Student: What is the target?

Tutor: A YtpR family tRNA-binding protein from an unclassified Spiroplasma, possibly just one domain of it. The site centers on a polar loop, hydrophobic side chains beside it, and a protruding arginine.

Student: The target sequence is: MGCSLLFGVQSFPFNINQQPQFIVGKILERKKHPNSDKLNICQVDIGLSTEQIICGADNCDIGQLVVVARVGAIMPSCLKIVPSELRGIISNGMLCSERELGLPITIIGKKIMLLSKQQYHLGNSFWKEYYNGQN

The starting antibody Fv is: VH: EVKLEESGGGLVQPGGSMKLSCVASGFSVSDYWMNWVRQSPEKGLEWVAEISAKDDSGGTHYAESVKGRFTISRDDSKSSVYLQMNNLRPEDTGIYYCTRLKFLRFDYWGQGTLVTVSA VL: DIVLTQSPASLAVSLGQRATISCRASESLSFFGVDLLNWFQQKPGQPPKLLIYSADDLASGVPARFSGSGSGTDFSLNIHPMEEDDIAMYFCQQVKSKLITFGGGTKLEIK

Backbone model:
Amino acid sequence: MGCSLLFGVQSFPFNINQQPQFIVGKILERKKHPNSDKLNICQVDIGLSTEQIICGADNCDIGQLVVVARVGAIMPSCLKIVPSELRGIISNGMLCSERELGLPITIIGKKIMLLSKQQYHLGNSFWKEYYNGQN
Amino acid sequence: EVKLEESGGGLVQPGGSMKLSCVASGFSVSDYWMNWVRQSPEKGLEWVAEISAKDDSGGTHYAESVKGRFTISRDDSKSSVYLQMNNLRPEDTGIYYCTRLKFLRFDYWGQGTLVTVSA
Amino acid sequence: DIVLTQSPASLAVSLGQRATISCRASESLSFFGVDLLNWFQQKPGQPPKLLIYSADDLASGVPARFSGSGSGTDFSLNIHPMEEDDIAMYFCQQVKSKLITFGGGTKLEIK
Repeated sequence: MGCSLLFGVQSFPFNINQQPQFIVGKILERKKHPNSDKLNICQVDIGLSTEQIICGADNCDIGQLVVVARVGAIMPSCLKIVPSELRGIISNGMLCSERELGLPITIIGKKIMLLSKQQYHLGNSFWKEYYNGQN
Repeated sequence: EVKLEESGGGLVQPGGSMKLSCVASGFSVSDYWMNWVRQSPEKGLEWVAEISAKDDSGGTHYAESVKGRFTISRDDSKSSVYLQMNNLRPEDTGIYYCTRLKFLRFDYWGQGTLVTVSA
Repeated sequence: DIVLTQSPASLAVSLGQRATISCRASESLSFFGVDLLNWFQQKPGQPPKLLIYSADDLASGVPARFSGSGSGTDFSLNIHPMEEDDIAMYFCQQVKSKLITFGGGTKLEIK
């Protein structure tokens, strides 16, 4: 197994009949994990569904647009995103940081990437909109 | 102040049974995942068993080495946690600690009770 | 089961110097950016005492000369400056799996 890098950014298979691996989501709800004071349980709207996703970042605020790596996504590090669980609380995806996406780092610390509502639209492919904005 | 006090240890022959008790004070035992951890010179610290907090539907879990022989239980009205140990083996010898788990950390431990399994 | 391998098994450090104890996990202990590894100190005749949780967070009442670092599978406990009070056994522990495991321990002594 390996990851492909294309045009300086990781290239992922993209099929119009499949959900993108990296999708623009919106945080609808957030509460603390009952067994960890460093983790938040987020309900994240990804357009066609809402997914429960655990997040350890300081900035996973309600109403923010974020990058969701869906179950089945292959991260630039070659990590495959799978459903995961801590003490009975399930996470069905990952909220991504700039570092995890292989992007230039503009925010220091344990922060997820927050997306501008002017450029990014709920439910759309993150990579497709990111590259459109580069033009 | 938080305290955990274990009792019930002692000398037992292989194949025997023993029940350990842990009395908690200074906190509600139902709010924590309560655990038994044992220690021997040969194996160091070894997690043995846990029982979930009352509001968490986590149940009980056991180390593979004790599964089927040991049973952890809780009596919230007595602020107590128990470890029933059956079919004891010499390798079960050690100091047994009662400890509590919350926020994925074991912040308080009892002084331990010695269990010796020997002919 | 997640196996934790500590090194060295025994370490002697001069007063005032840095002691470094390593813990390697058989699989990643990272969970959404939080590393689920704890460190304990144990002095003779006493139960374990929590020093570090979540790899690098100092437990209440623990002196700042203790620090934790590392992520994923490789972790370290650092003590600087070394003091006589720090003579003890040290254990790492993972809490990512419901089947909790400990490292084999490291004996720390004055050189």

How should I read the comparisons?

Tutor: All structures and binding effects are computed, not measured. Each mutant is compared with the parent, the best design so far. Numbering is sequential along each chain; antibody residues carry VH or VL, and the rest are the target's.

Student: What does VL I100L, in CDR-L3, do?

Tutor: It ranks about the same, so the parent stays. Both isomers only graze R87. Elsewhere, N35 gains a hydrogen bond from VH D56 and loses contact with VH F103.

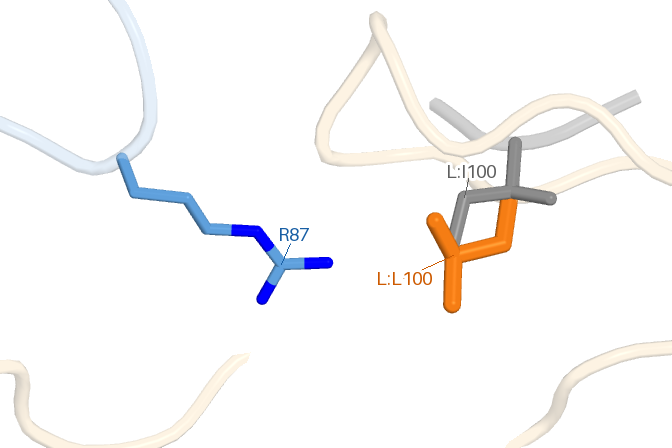
VL I100L near R87, with the old side chain gray, the new one orange and target residues blue. Only one of the repeated predictions is pictured each time, with dashes for its possible hydrogen bonds; the text follows the consensus of the predictions, so the two can differ.

Student: And VH W33Y with VL S54Q?

Tutor: Predicted binding is stronger, making this the parent. In CDR-L2, the longer glutamine keeps serine's contact with K38 and adds hydrogen bonds to S36 and D37. In CDR-H1, tryptophan brushed N35 and R87, whereas tyrosine has no consistent partner. VL K98 also settles against R87. Neither substitution can take sole credit.

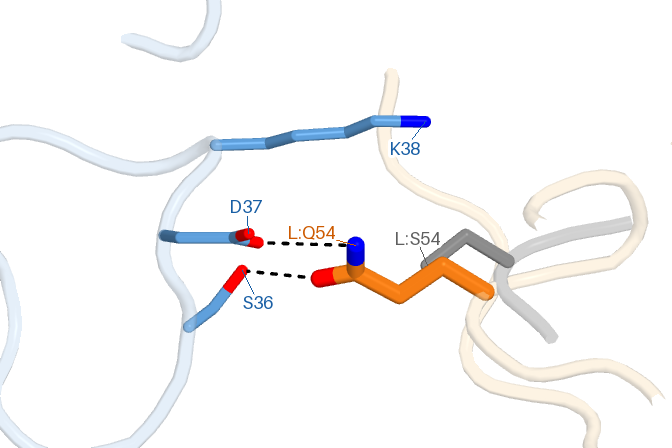
VL S54Q beside S36, D37 and K38.

Student: What about VL V95S in CDR-L3?

Tutor: Computed binding hardly moves, and valine stays. A faint contact with L86 gives way to a backbone hydrogen bond to R87, with no net benefit.

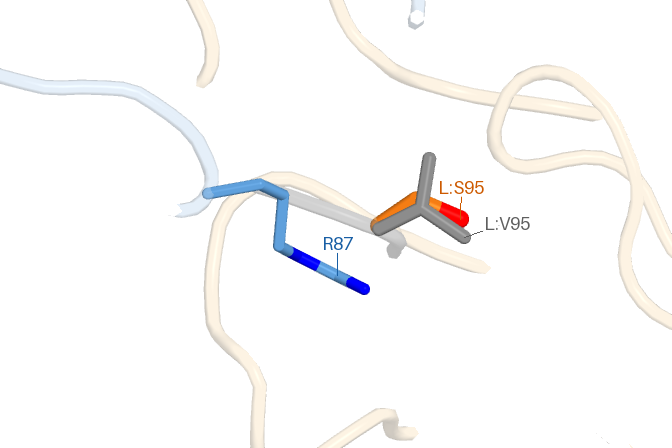
VL V95S near R87.

Student: How does VH Y33R with VL K98R fare?

Tutor: It ranks far lower and is dropped. The tyrosine had no steady contact and the CDR-L3 lysine lay against R87, but the mutant cannot be placed reliably, so contacts don't reveal which arginine is responsible.

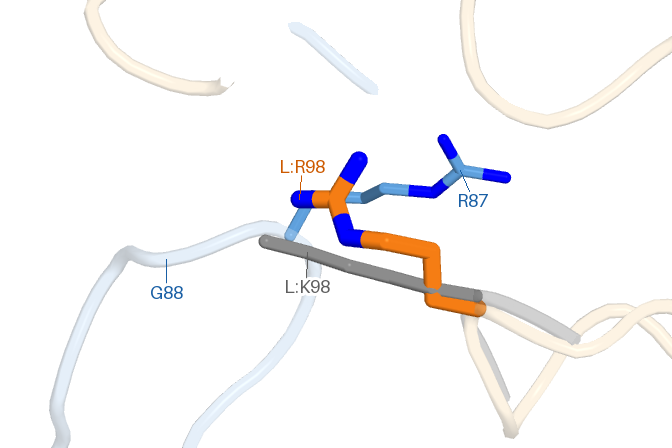
VL K98R near R87 and G88, laid onto the parent's pose.

Student: And VH L104K with VL D57Q?

Tutor: Predicted affinity is much lower, with no dependable pose. In the parent, which stays, the CDR-H3 leucine rests against N35, L86 and R87, and the CDR-L2 aspartate forms a salt bridge with K38. Putting a charge beside L86 and removing K38's partner could each be costly.

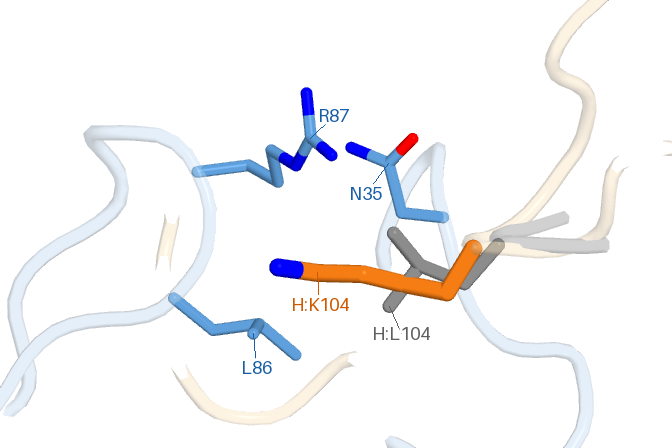
VL-paired heavy-chain substitution VH L104K near N35, L86 and R87, laid onto the parent's pose.

Student: What happens with VL K98R alone?

Tutor: Computed binding goes up, giving a new parent. Arginine lies against R87 as lysine did, despite their like charges. Flat guanidinium groups can stack, which may explain the gain. This also implicates VH Y33R in the earlier pair's loss, at least in that combination.

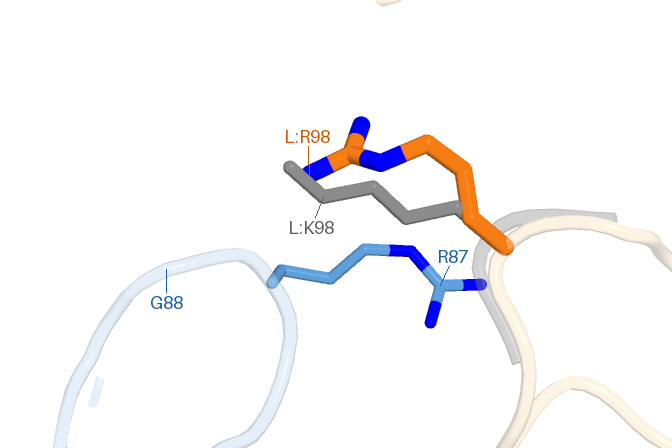
VL K98R beside R87 and G88.

Student: What of VH F103Y/L104W, both in CDR-H3?

Tutor: Predicted binding is far weaker, so neither is kept. The phenylalanine covered P34, N35 and S36, and the leucine met N35, L86 and R87. Larger side chains may crowd the site, but without a trustworthy pose that is a guess.

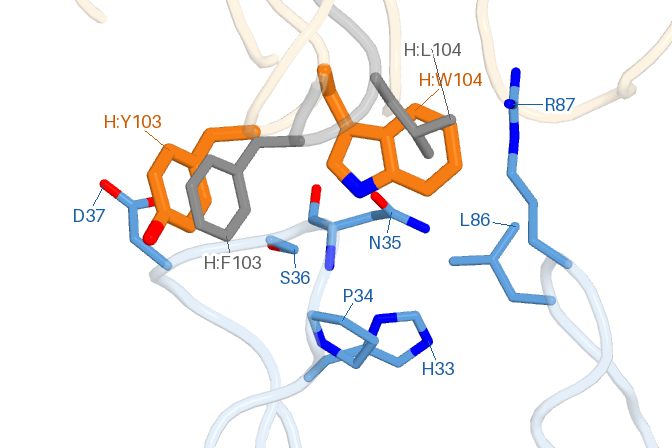
VH F103Y/L104W near the target's H33–D37 stretch, L86 and R87.

Student: And VL Q54D?

Tutor: This mutant ranks higher and becomes the parent. Aspartate gives up the hydrogen bonds to S36 and D37 but forms a salt bridge with K38, joining VL D57. That pairing apparently outweighs having D37's negative charge nearby. VL F31 also picks up S84, and VH R105 sits close to K38.

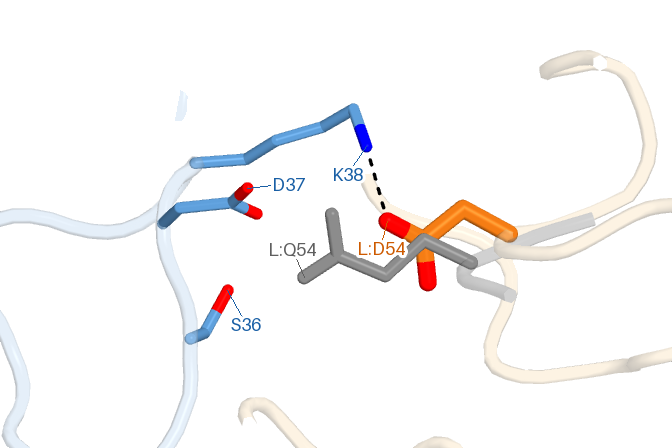
VL Q54D beside S36, D37 and K38.

Student: What does VH Y33G/F103W do?

Tutor: Predicted affinity is essentially unchanged, so the parent stands. Tryptophan covers N35, S36 and D37 just as phenylalanine did, and glycine forfeits only a glancing contact with N35. VL K96 and VL S97 lose backbone hydrogen bonds to R87. Both positions seem tolerant, though opposing effects could cancel.

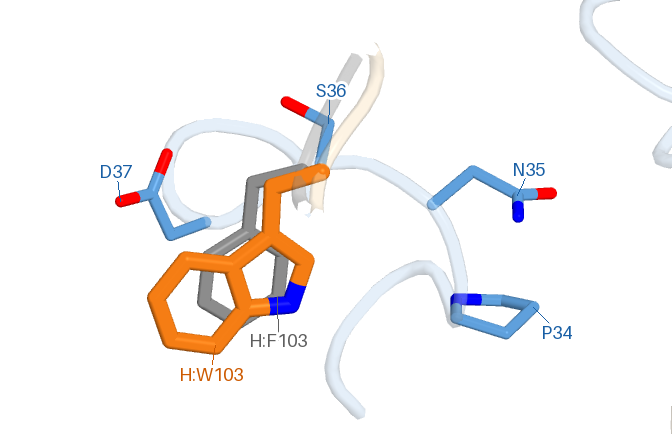
VH F103W against P34, N35, S36 and D37.

Student: And the framework substitution VL Y53L?

Tutor: Computed binding goes down, and tyrosine is retained. Either residue only skims K38, so the contacts don't explain the loss.

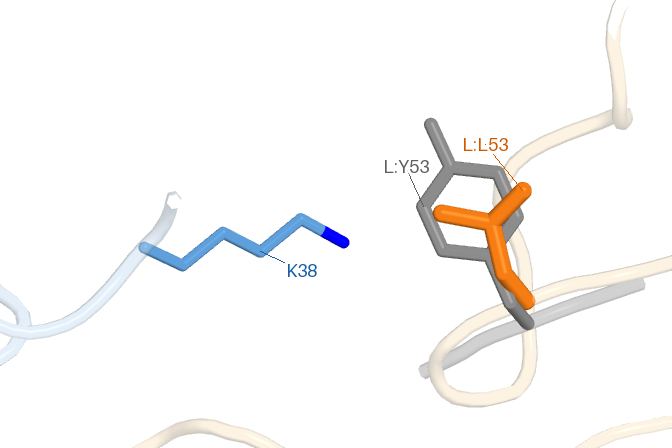
VL Y53L near K38.

Student: What about VL F31L in CDR-L1?

Tutor: Predicted binding is weaker, so phenylalanine stays. Its ring spans L39, I54, S84, E85 and L86, whereas leucine reaches only L86. VL F32 takes over L39, S84 and E85 but leaves M94. Leucine seems too small to cover this patch.

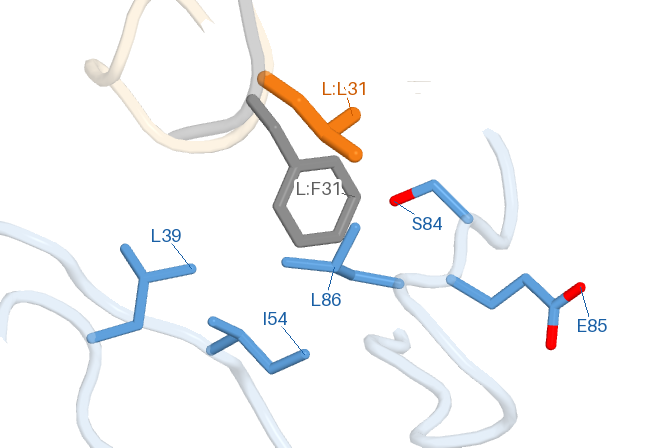
VL F31L among L39, I54, S84, E85 and L86.

Student: And VL F31K?

Tutor: It ranks much lower and is discarded. Lysine hydrogen-bonds to S84 but keeps none of the ring's packing, even on L86, and VL F32 shifts as before. A charged group probably suits this largely hydrophobic patch even less than leucine does.

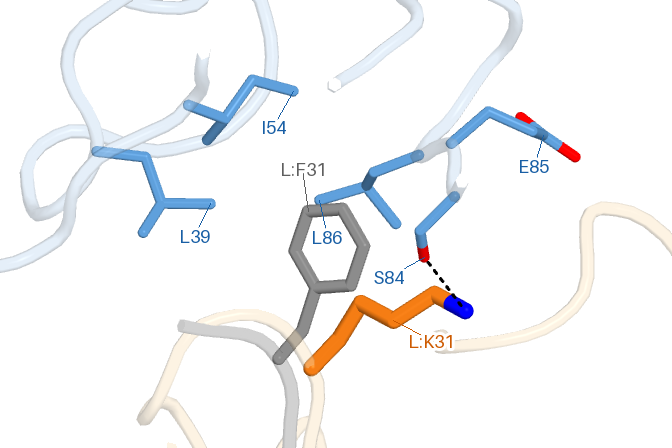
VL F31K among L39, I54, S84, E85 and L86.

Student: How does VH L104N compare?

Tutor: Predicted affinity is lower, and leucine remains. Asparagine makes a backbone hydrogen bond with N35 but loses the packing against N35, L86 and R87. R87 gains a salt bridge with VH E50 while losing hydrogen bonds to the backbones of VL V95 and VL K96. The new polar contacts apparently cannot replace a nonpolar side chain.

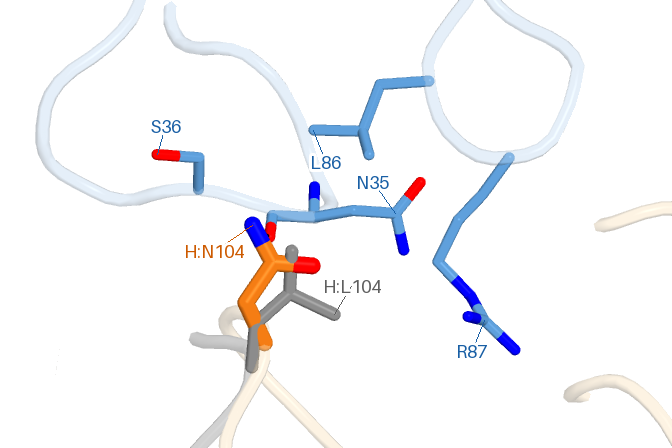
VH L104N near N35, S36, L86 and R87.

Student: What about VL F31L/D54S?

Tutor: Computed binding goes down sharply, so the parent holds. Leucine again reaches only L86, and serine touches K38 without a salt bridge. New backbone hydrogen bonds to N35 and G56 don't compensate. The drop exceeds that of VL F31L alone, suggesting the aspartate matters too.

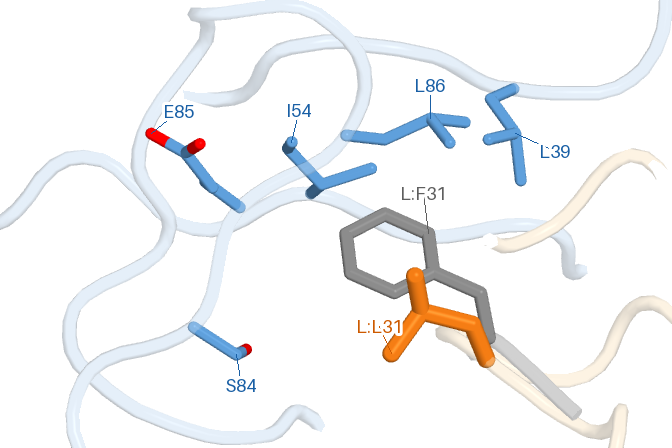
VL F31L beside L39, I54, S84, E85 and L86.

Student: And VL F32M/D54Q?

Tutor: This pair ranks far lower and is set aside. The CDR-L1 phenylalanine lay against I54, S91 and M94; methionine keeps only I54 and adds a backbone hydrogen bond with G56. Glutamine trades the K38 salt bridge for its earlier hydrogen bonds. That reverses a known gain in the predictions, so methionine's own share is uncertain.

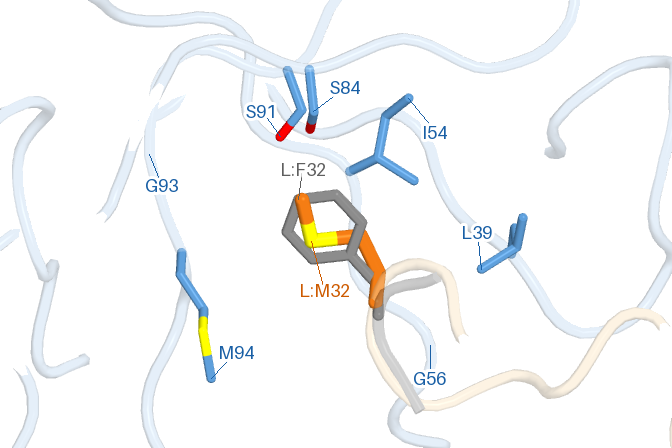
VL F32M among L39, I54, G56, S84, S91, G93 and M94.

Student: Which design is best overall?

Tutor: The one carrying VH W33Y and VL S54D/K98R. It ranks far higher than the start, with a confidently modelled interface.

Its sequence is: VH: EVKLEESGGGLVQPGGSMKLSCVASGFSVSDYYMNWVRQSPEKGLEWVAEISAKDDSGGTHYAESVKGRFTISRDDSKSSVYLQMNNLRPEDTGIYYCTRLKFLRFDYWGQGTLVTVSA VL: DIVLTQSPASLAVSLGQRATISCRASESLSFFGVDLLNWFQQKPGQPPKLLIYDADDLASGVPARFSGSGSGTDFSLNIHPMEEDDIAMYFCQQVKSRLITFGGGTKLEIK

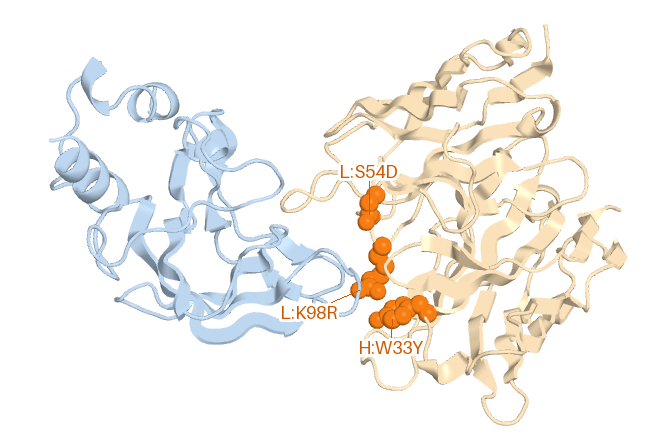
The final complex, with the target pale blue, the binder pale orange and side chains that differ from the start as orange spheres.

Student: So what does this target want from a binder?

Tutor: The predictions favor an aromatic ring at VL 31 over L39, I54 and L86, and probably another at VL 32 reaching M94. Around K38 they favor acidic side chains: aspartate at VL 54, alongside VL D57. VH R105 pairs with D37, though it is never varied. R87 suits arginine at VL 98, with CDR-L3 backbone hydrogen bonds around it. VH 104 favors leucine against L86, while VH 103 appears to accept phenylalanine or tryptophan over N35–D37.

They argue against shrinking or charging VL 31, making VH 104 polar, removing the VL 54 charge, swapping VL Y53 for leucine and, less certainly, putting arginine at VH 33. Here an extra hydrogen bond does not make up for lost hydrophobic packing.